Engineer: A phenylalanine on a helix marks this site on the bacterial Regulator of RpoS, our target for a 74-residue minibinder.

The target sequence is: MDKMKILIAEDNSFSRKFYDTYISGDVFSKQFAVNGFEALEIYGNWKPDILLLDLMMPVMSGQEVLQEIRETRKDIATTIIVSSLSSHRDDVALCARFGVQGYLVKPLNPREISRTLLDLYVKANPRKAPEIEALAKRL

The starting binder is: MKKFSEKQQEKVMKKFEKLSLEQLEEIASFDYEELFDIYAEGEDAESIEIFKREIKQIIWFYLDQRLTEEKKKN

The two are predicted to dock like this:
Amino acid sequence: MDKMKILIAEDNSFSRKFYDTYISGDVFSKQFAVNGFEALEIYGNWKPDILLLDLMMPVMSGQEVLQEIRETRKDIATTIIVSSLSSHRDDVALCARFGVQGYLVKPLNPREISRTLLDLYVKANPRKAPEIEALAKRL
Amino acid sequence: MKKFSEKQQEKVMKKFEKLSLEQLEEIASFDYEELFDIYAEGEDAESIEIFKREIKQIIWFYLDQRLTEEKKKN
């Protein structure tokens, strides 16, 4: 059974270390992007199952990434989960407008992040539930 | 909107890396106001809230690492 591909777009070095440490390498194959341009490049070439996206990246914001994927490329299938330091009303509404499948406010529980990501993926892709239940046994 | 600079983040991580499990547990129980005076240098209210959340994320990281280390010793 193949690992799930997760692209993690996060400019903060500690946050990337946190994700690399606690997102299970037995369940997920992980790639990292440090800005929106790099995220879109990897997204197009690698075609991840999940994009975990920080809205507050420099250079190209997470909003611009969302707009590119959902509106320009018309991809409604890729599961997008947004992480943010803020639960600001405008950010939550923006995520709802672009059909984001999960909105996570830091701080994130290190022991639950892999399960949370799988649960959100299944919610967005219910036909994949048996496959994901099998992967989840590796946690 | 501002985040920790990499230099500020490194200082905080070095400080927390040296703490014992008991010290990390104590800090993890602090109100955000108690953490604010240590780390909020001239920031506006929104930036200060973001600082508080970044510090909590770092504390949870080191707390979990220390708990994992204690389990391996026992």
């Amino acid at each position: 059974m193949d690992k799930m591909k997760i692209l993690i777009a996060e400019d903060n070095s500690f946050s990337r270390k946190f994700y690399d440490t606690y997102i299970s390498g037995d369940v997920f194959s992980k790639q990292f992007a440090v800005n929106g341009f790099e995220a879109l490049e990897i997204y197009g070439n690698w075609k991840p199952d999940i994009l975990l996206l920080d809205l507050m990246m420099p250079v190209m914001s997470g909003q611009e990434v969302l707009q590119e994927i959902r509106e320009t490329r018309k991809d409604i299938a890729t599961t997008i989960i947004v992480s943010s330091l803020s639960s600001h009303r405008d950010d939550v509404a923006l995520c709802a407008r672009f059909g984001v499948q999960g909105y996570l406010v830091k701080p994130l529980n290190p022991r639950e992040i892999s399960r949370t990501l799988l649960d959100l993926y299944v919610k967005a892709n219910p036909r994949k539930a048996p496959e994901i239940e099998a992967l989840a046994k590796r946690l | 909107m501002k985040k920790f600079s990499e230099k500020q983040q490194e200082k905080v991580m070095k400080k927390f890396e040296k703490l014992s499990l008991e010290q990390l547990e104590e800090i993890a129980s602090f109100d955000y106001e108690e953490l604010f005076d240590i780390y909020a240098e001239g920031e506006d209210a929104e930036s200060i809230e973001i600082f508080k959340r970044e510090i909590k994320q770092i504390i949870w990281f080191y707390l979990d690492q220390r708990l994992t280390e204690e389990k391996k010793k026992n």

How does it sit against the target?

Analyst: It has no reliable placement. All structures and binding effects we discuss are predicted by computation, and none is measured.

Engineer: What about Y32R, in a binder loop, with Q57I in helix 4?

Analyst: That candidate is predicted to bind more weakly. It adds a positive charge and makes a polar position hydrophobic, but neither version has a dependable pose to explain the loss.

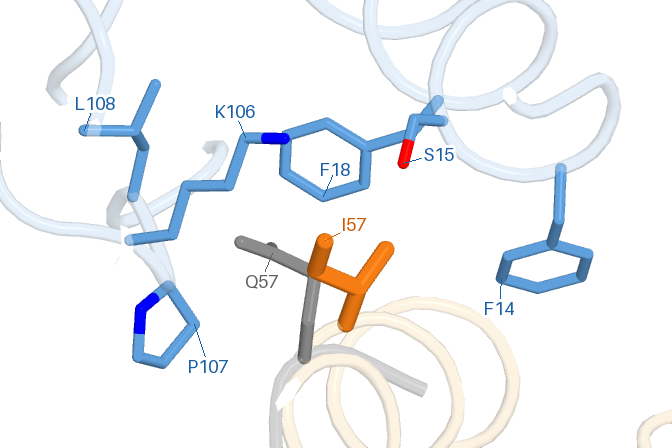
Q57I near target Phe14, Phe18 and Pro107, with the old side chain gray, the new one orange and target residues blue. These views use one predicted model apiece and draw its polar contacts as dashes; only those that persist from model to model count as bonds in the text.

Engineer: And F36Y in helix 3 with W60L in helix 4?

Analyst: Predicted binding is essentially unchanged. With a hydroxyl added and a large ring removed, the placement remains uncertain.

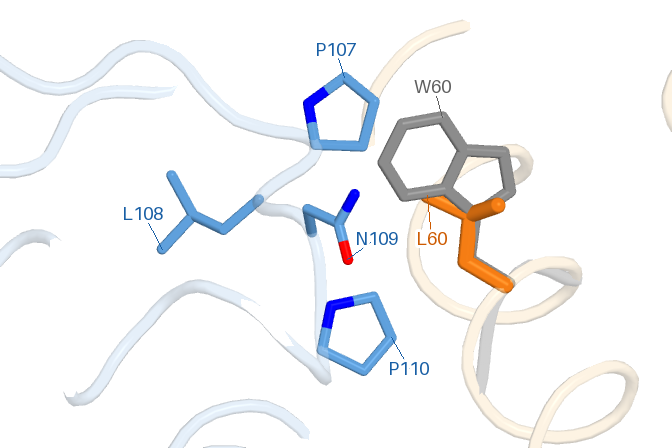
W60L beside target Pro107, Leu108, Asn109 and Pro110.

Engineer: What does M13F do in helix 1?

Analyst: It is disfavored by the calculation. A rigid ring replaces a flexible chain, with no trustworthy contacts to interpret.

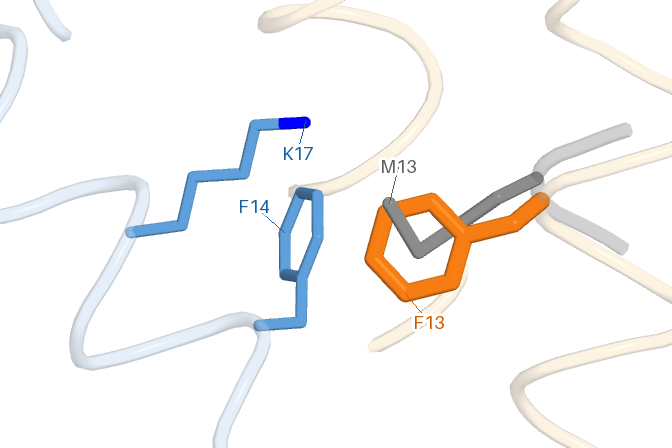
M13F with target Phe14 and Lys17.

Engineer: How about Q57P and F61V, both in helix 4?

Analyst: They give a predicted loss, still without a settled pose. Proline and valine both suit helices poorly, which may contribute.

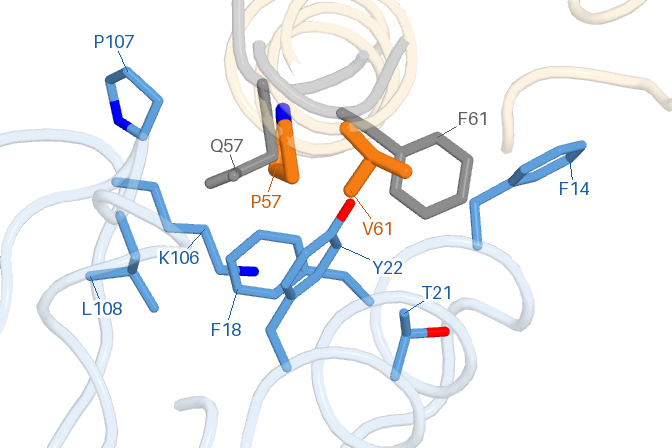
F61V and Q57P near target Phe14, Phe18, Tyr22 and Pro107.

Engineer: And E46H with F61L, in that same helix?

Analyst: This is expected to be a weaker binder. It gives up a negative charge and the phenyl ring, but its position is too uncertain to say why it suffers.

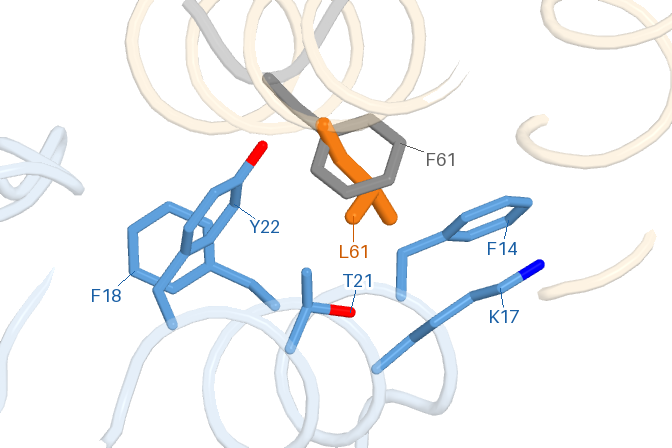
F61L with target Phe14, Phe18 and Tyr22.

Engineer: What happens with E54Q, also in helix 4?

Analyst: It is predicted to bind far more tightly and becomes the parent sequence. A confident pose emerges, with binder Gln54 resting against target Leu85. Glutamine keeps glutamate's size without its charge, so it is probably easier to bury beside a hydrophobic side chain.

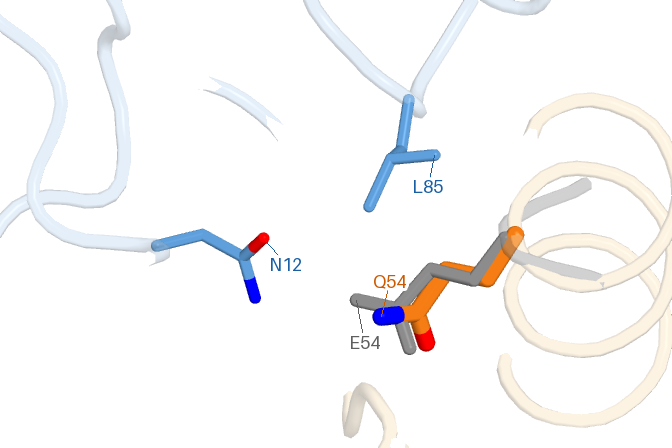
E54Q beside target Asn12 and Leu85.

Engineer: On that parent, what about I58V, F61M and K71E along helix 4?

Analyst: The result is a large predicted loss. Binder Phe61 lies against target Phe14, Lys17, Phe18, Thr21 and Tyr22, whereas methionine reaches only Phe14 and Tyr22. Binder Val58 still touches target Phe14, and Glu71 replaces a like-charge encounter with a salt bridge to target Arg111. Elsewhere, hydrogen bonds to target Asn12 and Tyr22 disappear. Poorer filling of the aromatic patch may outweigh the new bridge, though the mutations are not separated.

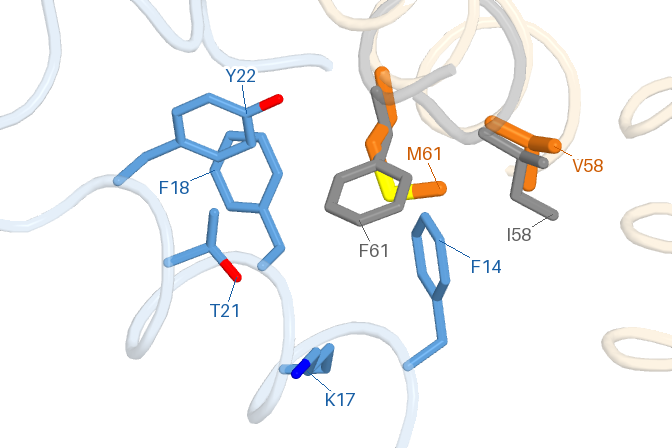
F61M and I58V against target Phe14, Phe18 and Tyr22.

Engineer: What about E6Q in helix 1?

Analyst: It is predicted to impair binding greatly. Binder Glu6 hydrogen-bonds to both the side chain and backbone of target Ser13, and glutamine loses the backbone bond. A carboxylate, with two accepting oxygens, seems better suited here.

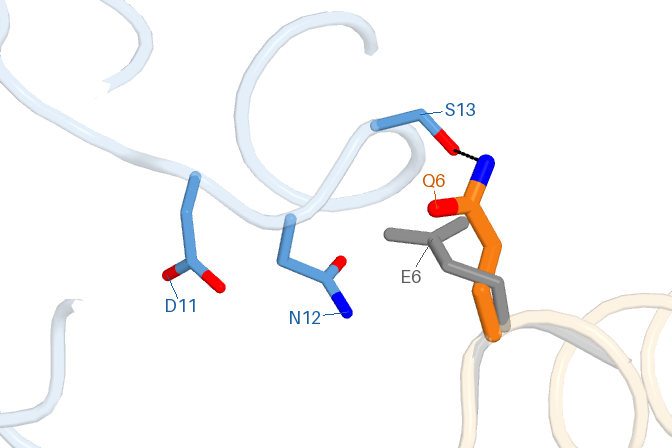
E6Q beside target Asp11, Asn12 and Ser13.

Engineer: And K3Y in the opening loop, together with I58V and L67Q in helix 4?

Analyst: The calculation disfavors them. Binder Lys3 forms a salt bridge with target Asp11 and leans on Leu85, while tyrosine holds no lasting contact. Binder Val58 still meets target Phe14, and Gln67 turns a glancing contact with target Arg111 into a hydrogen bond. Losing the lysine is a plausible cause.

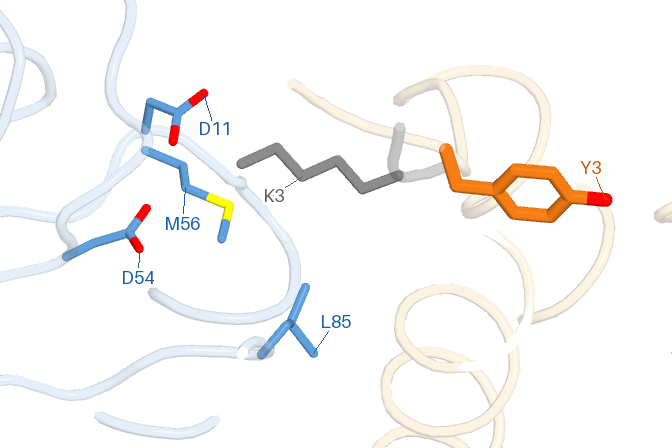
K3Y near target Asp11, Asp54, Met56 and Leu85.

Engineer: How do M13S, F61N and D64L fare?

Analyst: That candidate is expected to bind far more weakly, and its pose becomes unreliable. In the parent, binder Met13 touches target Phe14, and binder Phe61 covers the aromatic patch. Binder Asp64, in helix 4, hydrogen-bonds to target Tyr22 and pairs with Arg111. Each mutation reverses the polarity of a contacting residue, so any could contribute.

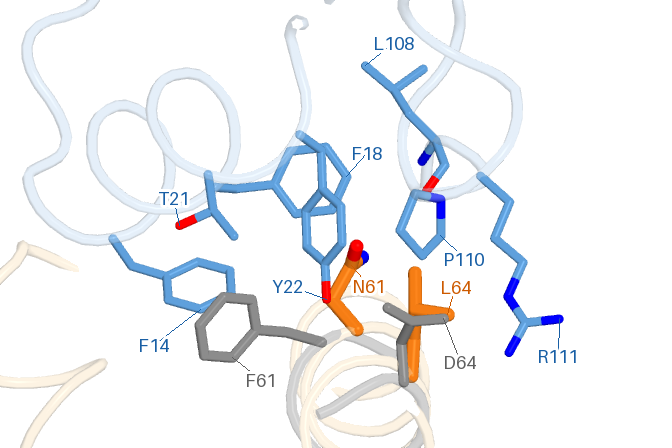
D64L and F61N laid onto the parent's pose, near target Phe14, Phe18, Tyr22 and Arg111.

Engineer: What about I38E and Y39F in helix 3?

Analyst: They are predicted to improve binding, and both enter the parent sequence. Neither position engages the target consistently before or after, so contacts do not explain the gain.

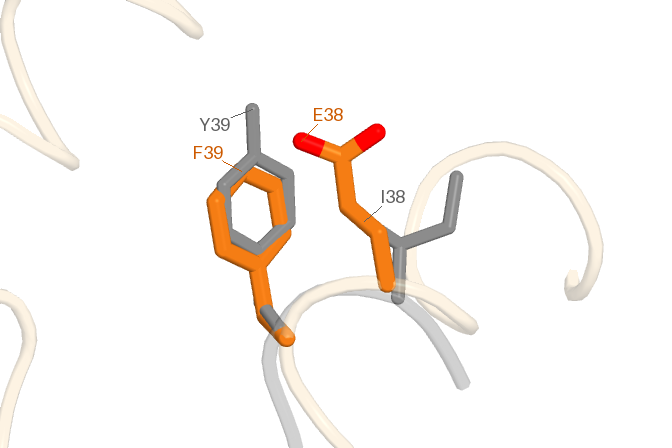
I38E and Y39F, with no target residue close enough to draw.

Engineer: And M1H at the binder's tip, with R53K and Q54V in helix 4?

Analyst: These are strongly disfavored by the calculation. Binder residue 1 shifts from target Ser86 to Met56. Binder Lys53 keeps arginine's hydrogen bond to the backbone of target Leu85 but loses Val105 and Lys106. Binder Val54 still touches that leucine, while binder Lys3 and Ile50 let go of it. Looser packing around these target residues may be responsible.

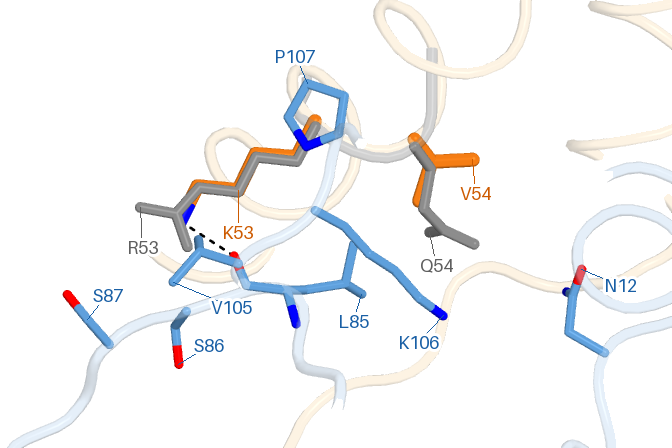
R53K and Q54V near target Leu85, Val105, Lys106 and Pro107.

Engineer: What does K3H do alone?

Analyst: It brings a predicted loss. In this parent, binder Lys3 bridges target Asp11 and Asp54, hydrogen-bonds to the backbone of target Met56, and lies against Met56 and Leu85. Histidine keeps none of this, probably because it is shorter and mostly uncharged.

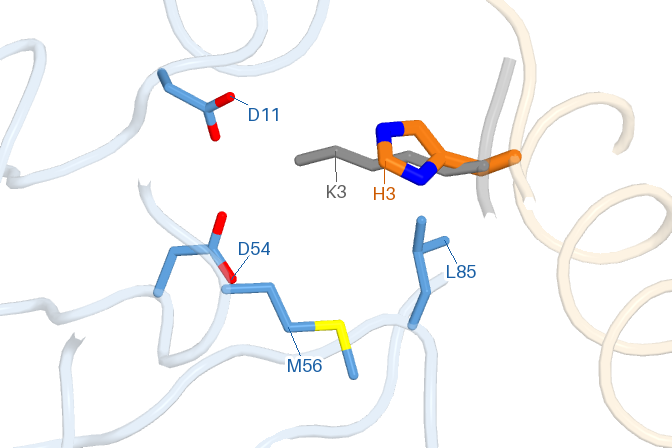
K3H with target Asp11, Asp54, Met56 and Leu85.

Engineer: How about Q9M and M13Q in helix 1, plus T68I in helix 4?

Analyst: This candidate is predicted to bind more tightly and becomes the parent sequence. Binder Met9 trades a hydrogen bond to target Asn12 for packing against it. Binder positions 9 and 13 both stay on target Phe14, and 68 still only grazes target Arg111. Binder Glu6 gains a hydrogen bond to target Asn12 and binder Phe61 gains contact with target Phe18, while binder Gln57 leaves target Phe14. The benefit may lie in this rearrangement, with no single mutation earning the credit.

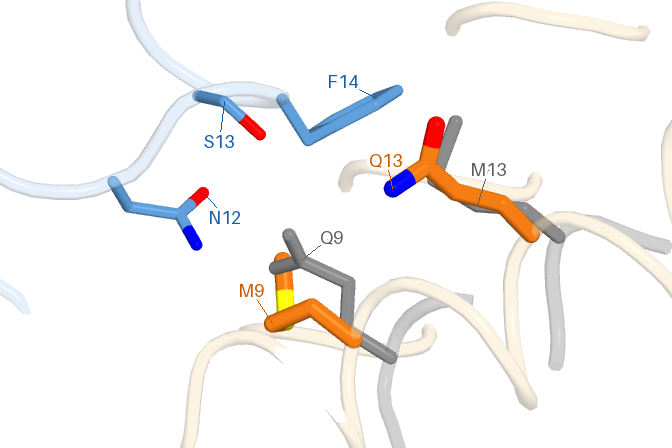
Q9M and M13Q beside target Asn12, Ser13 and Phe14.

Engineer: And K7E in helix 1 with Y32F?

Analyst: Binding is predicted to weaken. Neither position has a lasting target contact in either version, leaving the cause unclear.

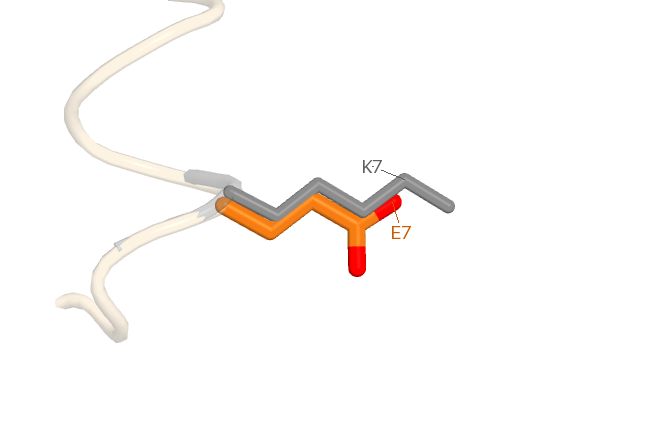
K7E, with no target residue near enough to show.

Engineer: What about Y32F by itself?

Analyst: It too is a predicted loss. The loop residue stays out of steady contact, while binder Ile50 gains target Met56 and binder Arg53 gains target Ser87 and Val105. Those additions do not explain why removing the hydroxyl costs anything.

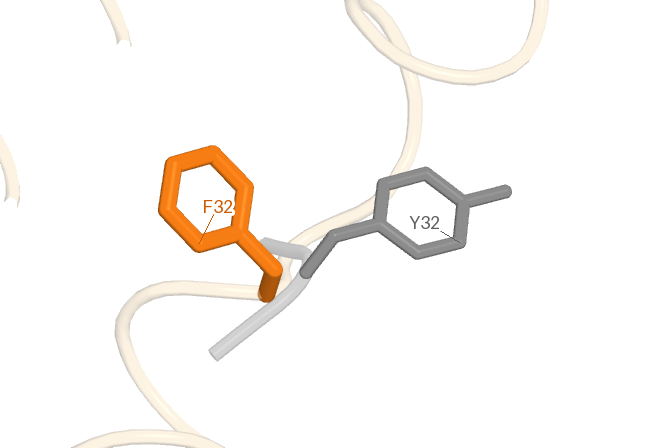
Y32F, with no target residue within drawing range.

Engineer: Suppose Y32F comes with K56M and K71E in helix 4?

Analyst: The combination is expected to bind more weakly. Binder residue 56 stays against target Pro107, and binder Glu71 again forms a salt bridge to target Arg111. Y32F could account for the loss, and the bridge does not rescue it.

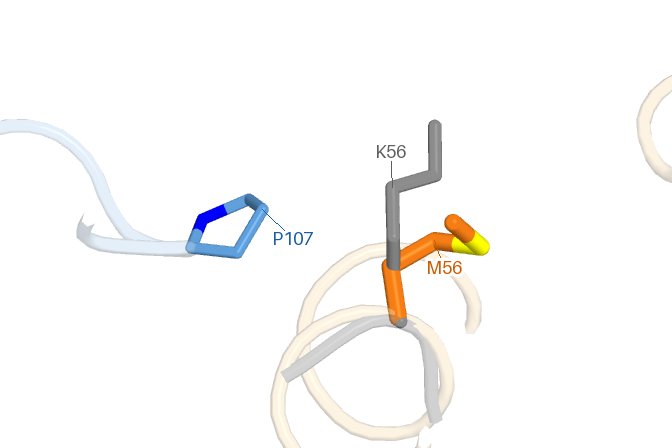
K56M beside target Pro107.

Engineer: What about E33K and D37E in helix 3?

Analyst: They are predicted to impair binding. One reverses a charge and the other lengthens an acid, but neither position holds a target contact that would explain it.

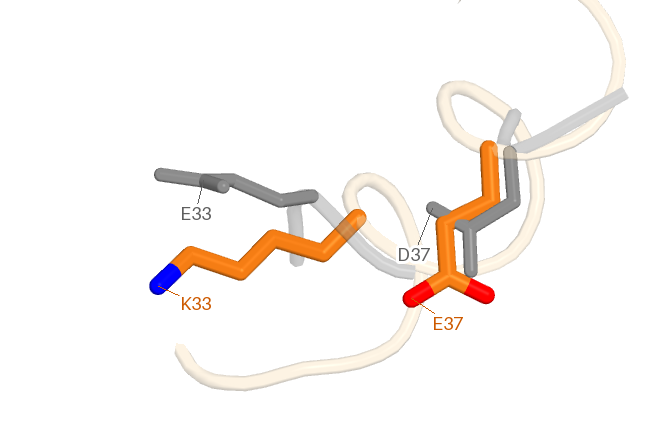
E33K and D37E, with no target residue close enough to appear.

Engineer: And K56M alone?

Analyst: Predicted binding stays about level, so the parent sequence stands. Both side chains rest on target Pro107, suggesting that the contact depends on the chain's nonpolar stretch more than its charge.

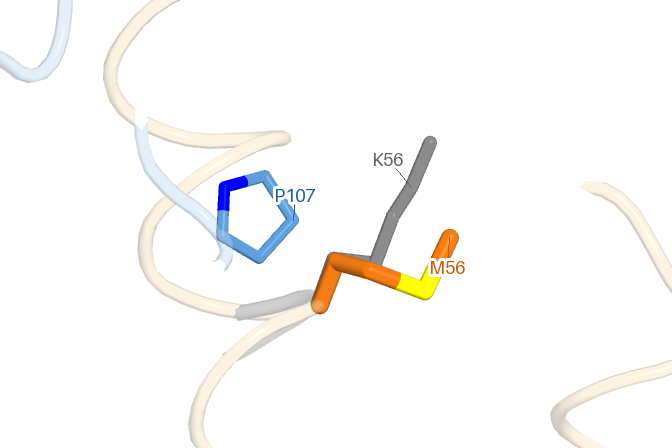
K56M with target Pro107.

Engineer: Which design comes out best overall?

Analyst: The one carrying Q9M, M13Q, I38E, Y39F, E54Q and T68I, which has a confident modelled interface and is predicted to bind far more tightly than the start.

Its sequence is: MKKFSEKQMEKVQKKFEKLSLEQLEEIASFDYEELFDEFAEGEDAESIEIFKRQIKQIIWFYLDQRLIEEKKKN

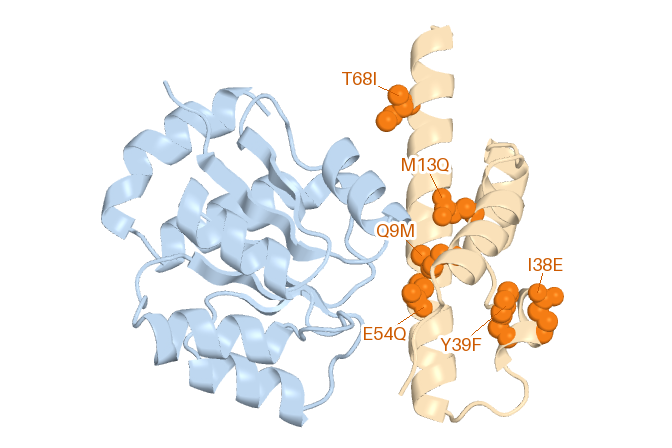
The final complex, with the target pale blue, the binder pale orange and side chains that differ from the start as orange spheres.

Engineer: So what does this target want from a binder?

Analyst: The predictions favor an interface carried largely by binder helix 4. The clearest preference there is neutral glutamine over glutamate at 54, against target Leu85. The favored design also sets Phe61 in the target's patch of Phe14, Phe18 and Tyr22, Arg53 against the target's Leu85 backbone, and Asp64 against target Tyr22 and Arg111, though none of those is varied alone. Binder Gln57 and Trp60 line the target loop around Pro107, where binder position 56 accepts lysine or methionine.

Near the binder's start, the predictions favor a long positive side chain at 3 for target Asp11 and Asp54, and a carboxylate at 6 for target Ser13, with binder Met9 and Gln13 covering target Phe14. They disfavor removing either of those charges, dropping the hydroxyl of binder Tyr32, and combinations that shrink binder Phe61, even when a new salt bridge comes with them.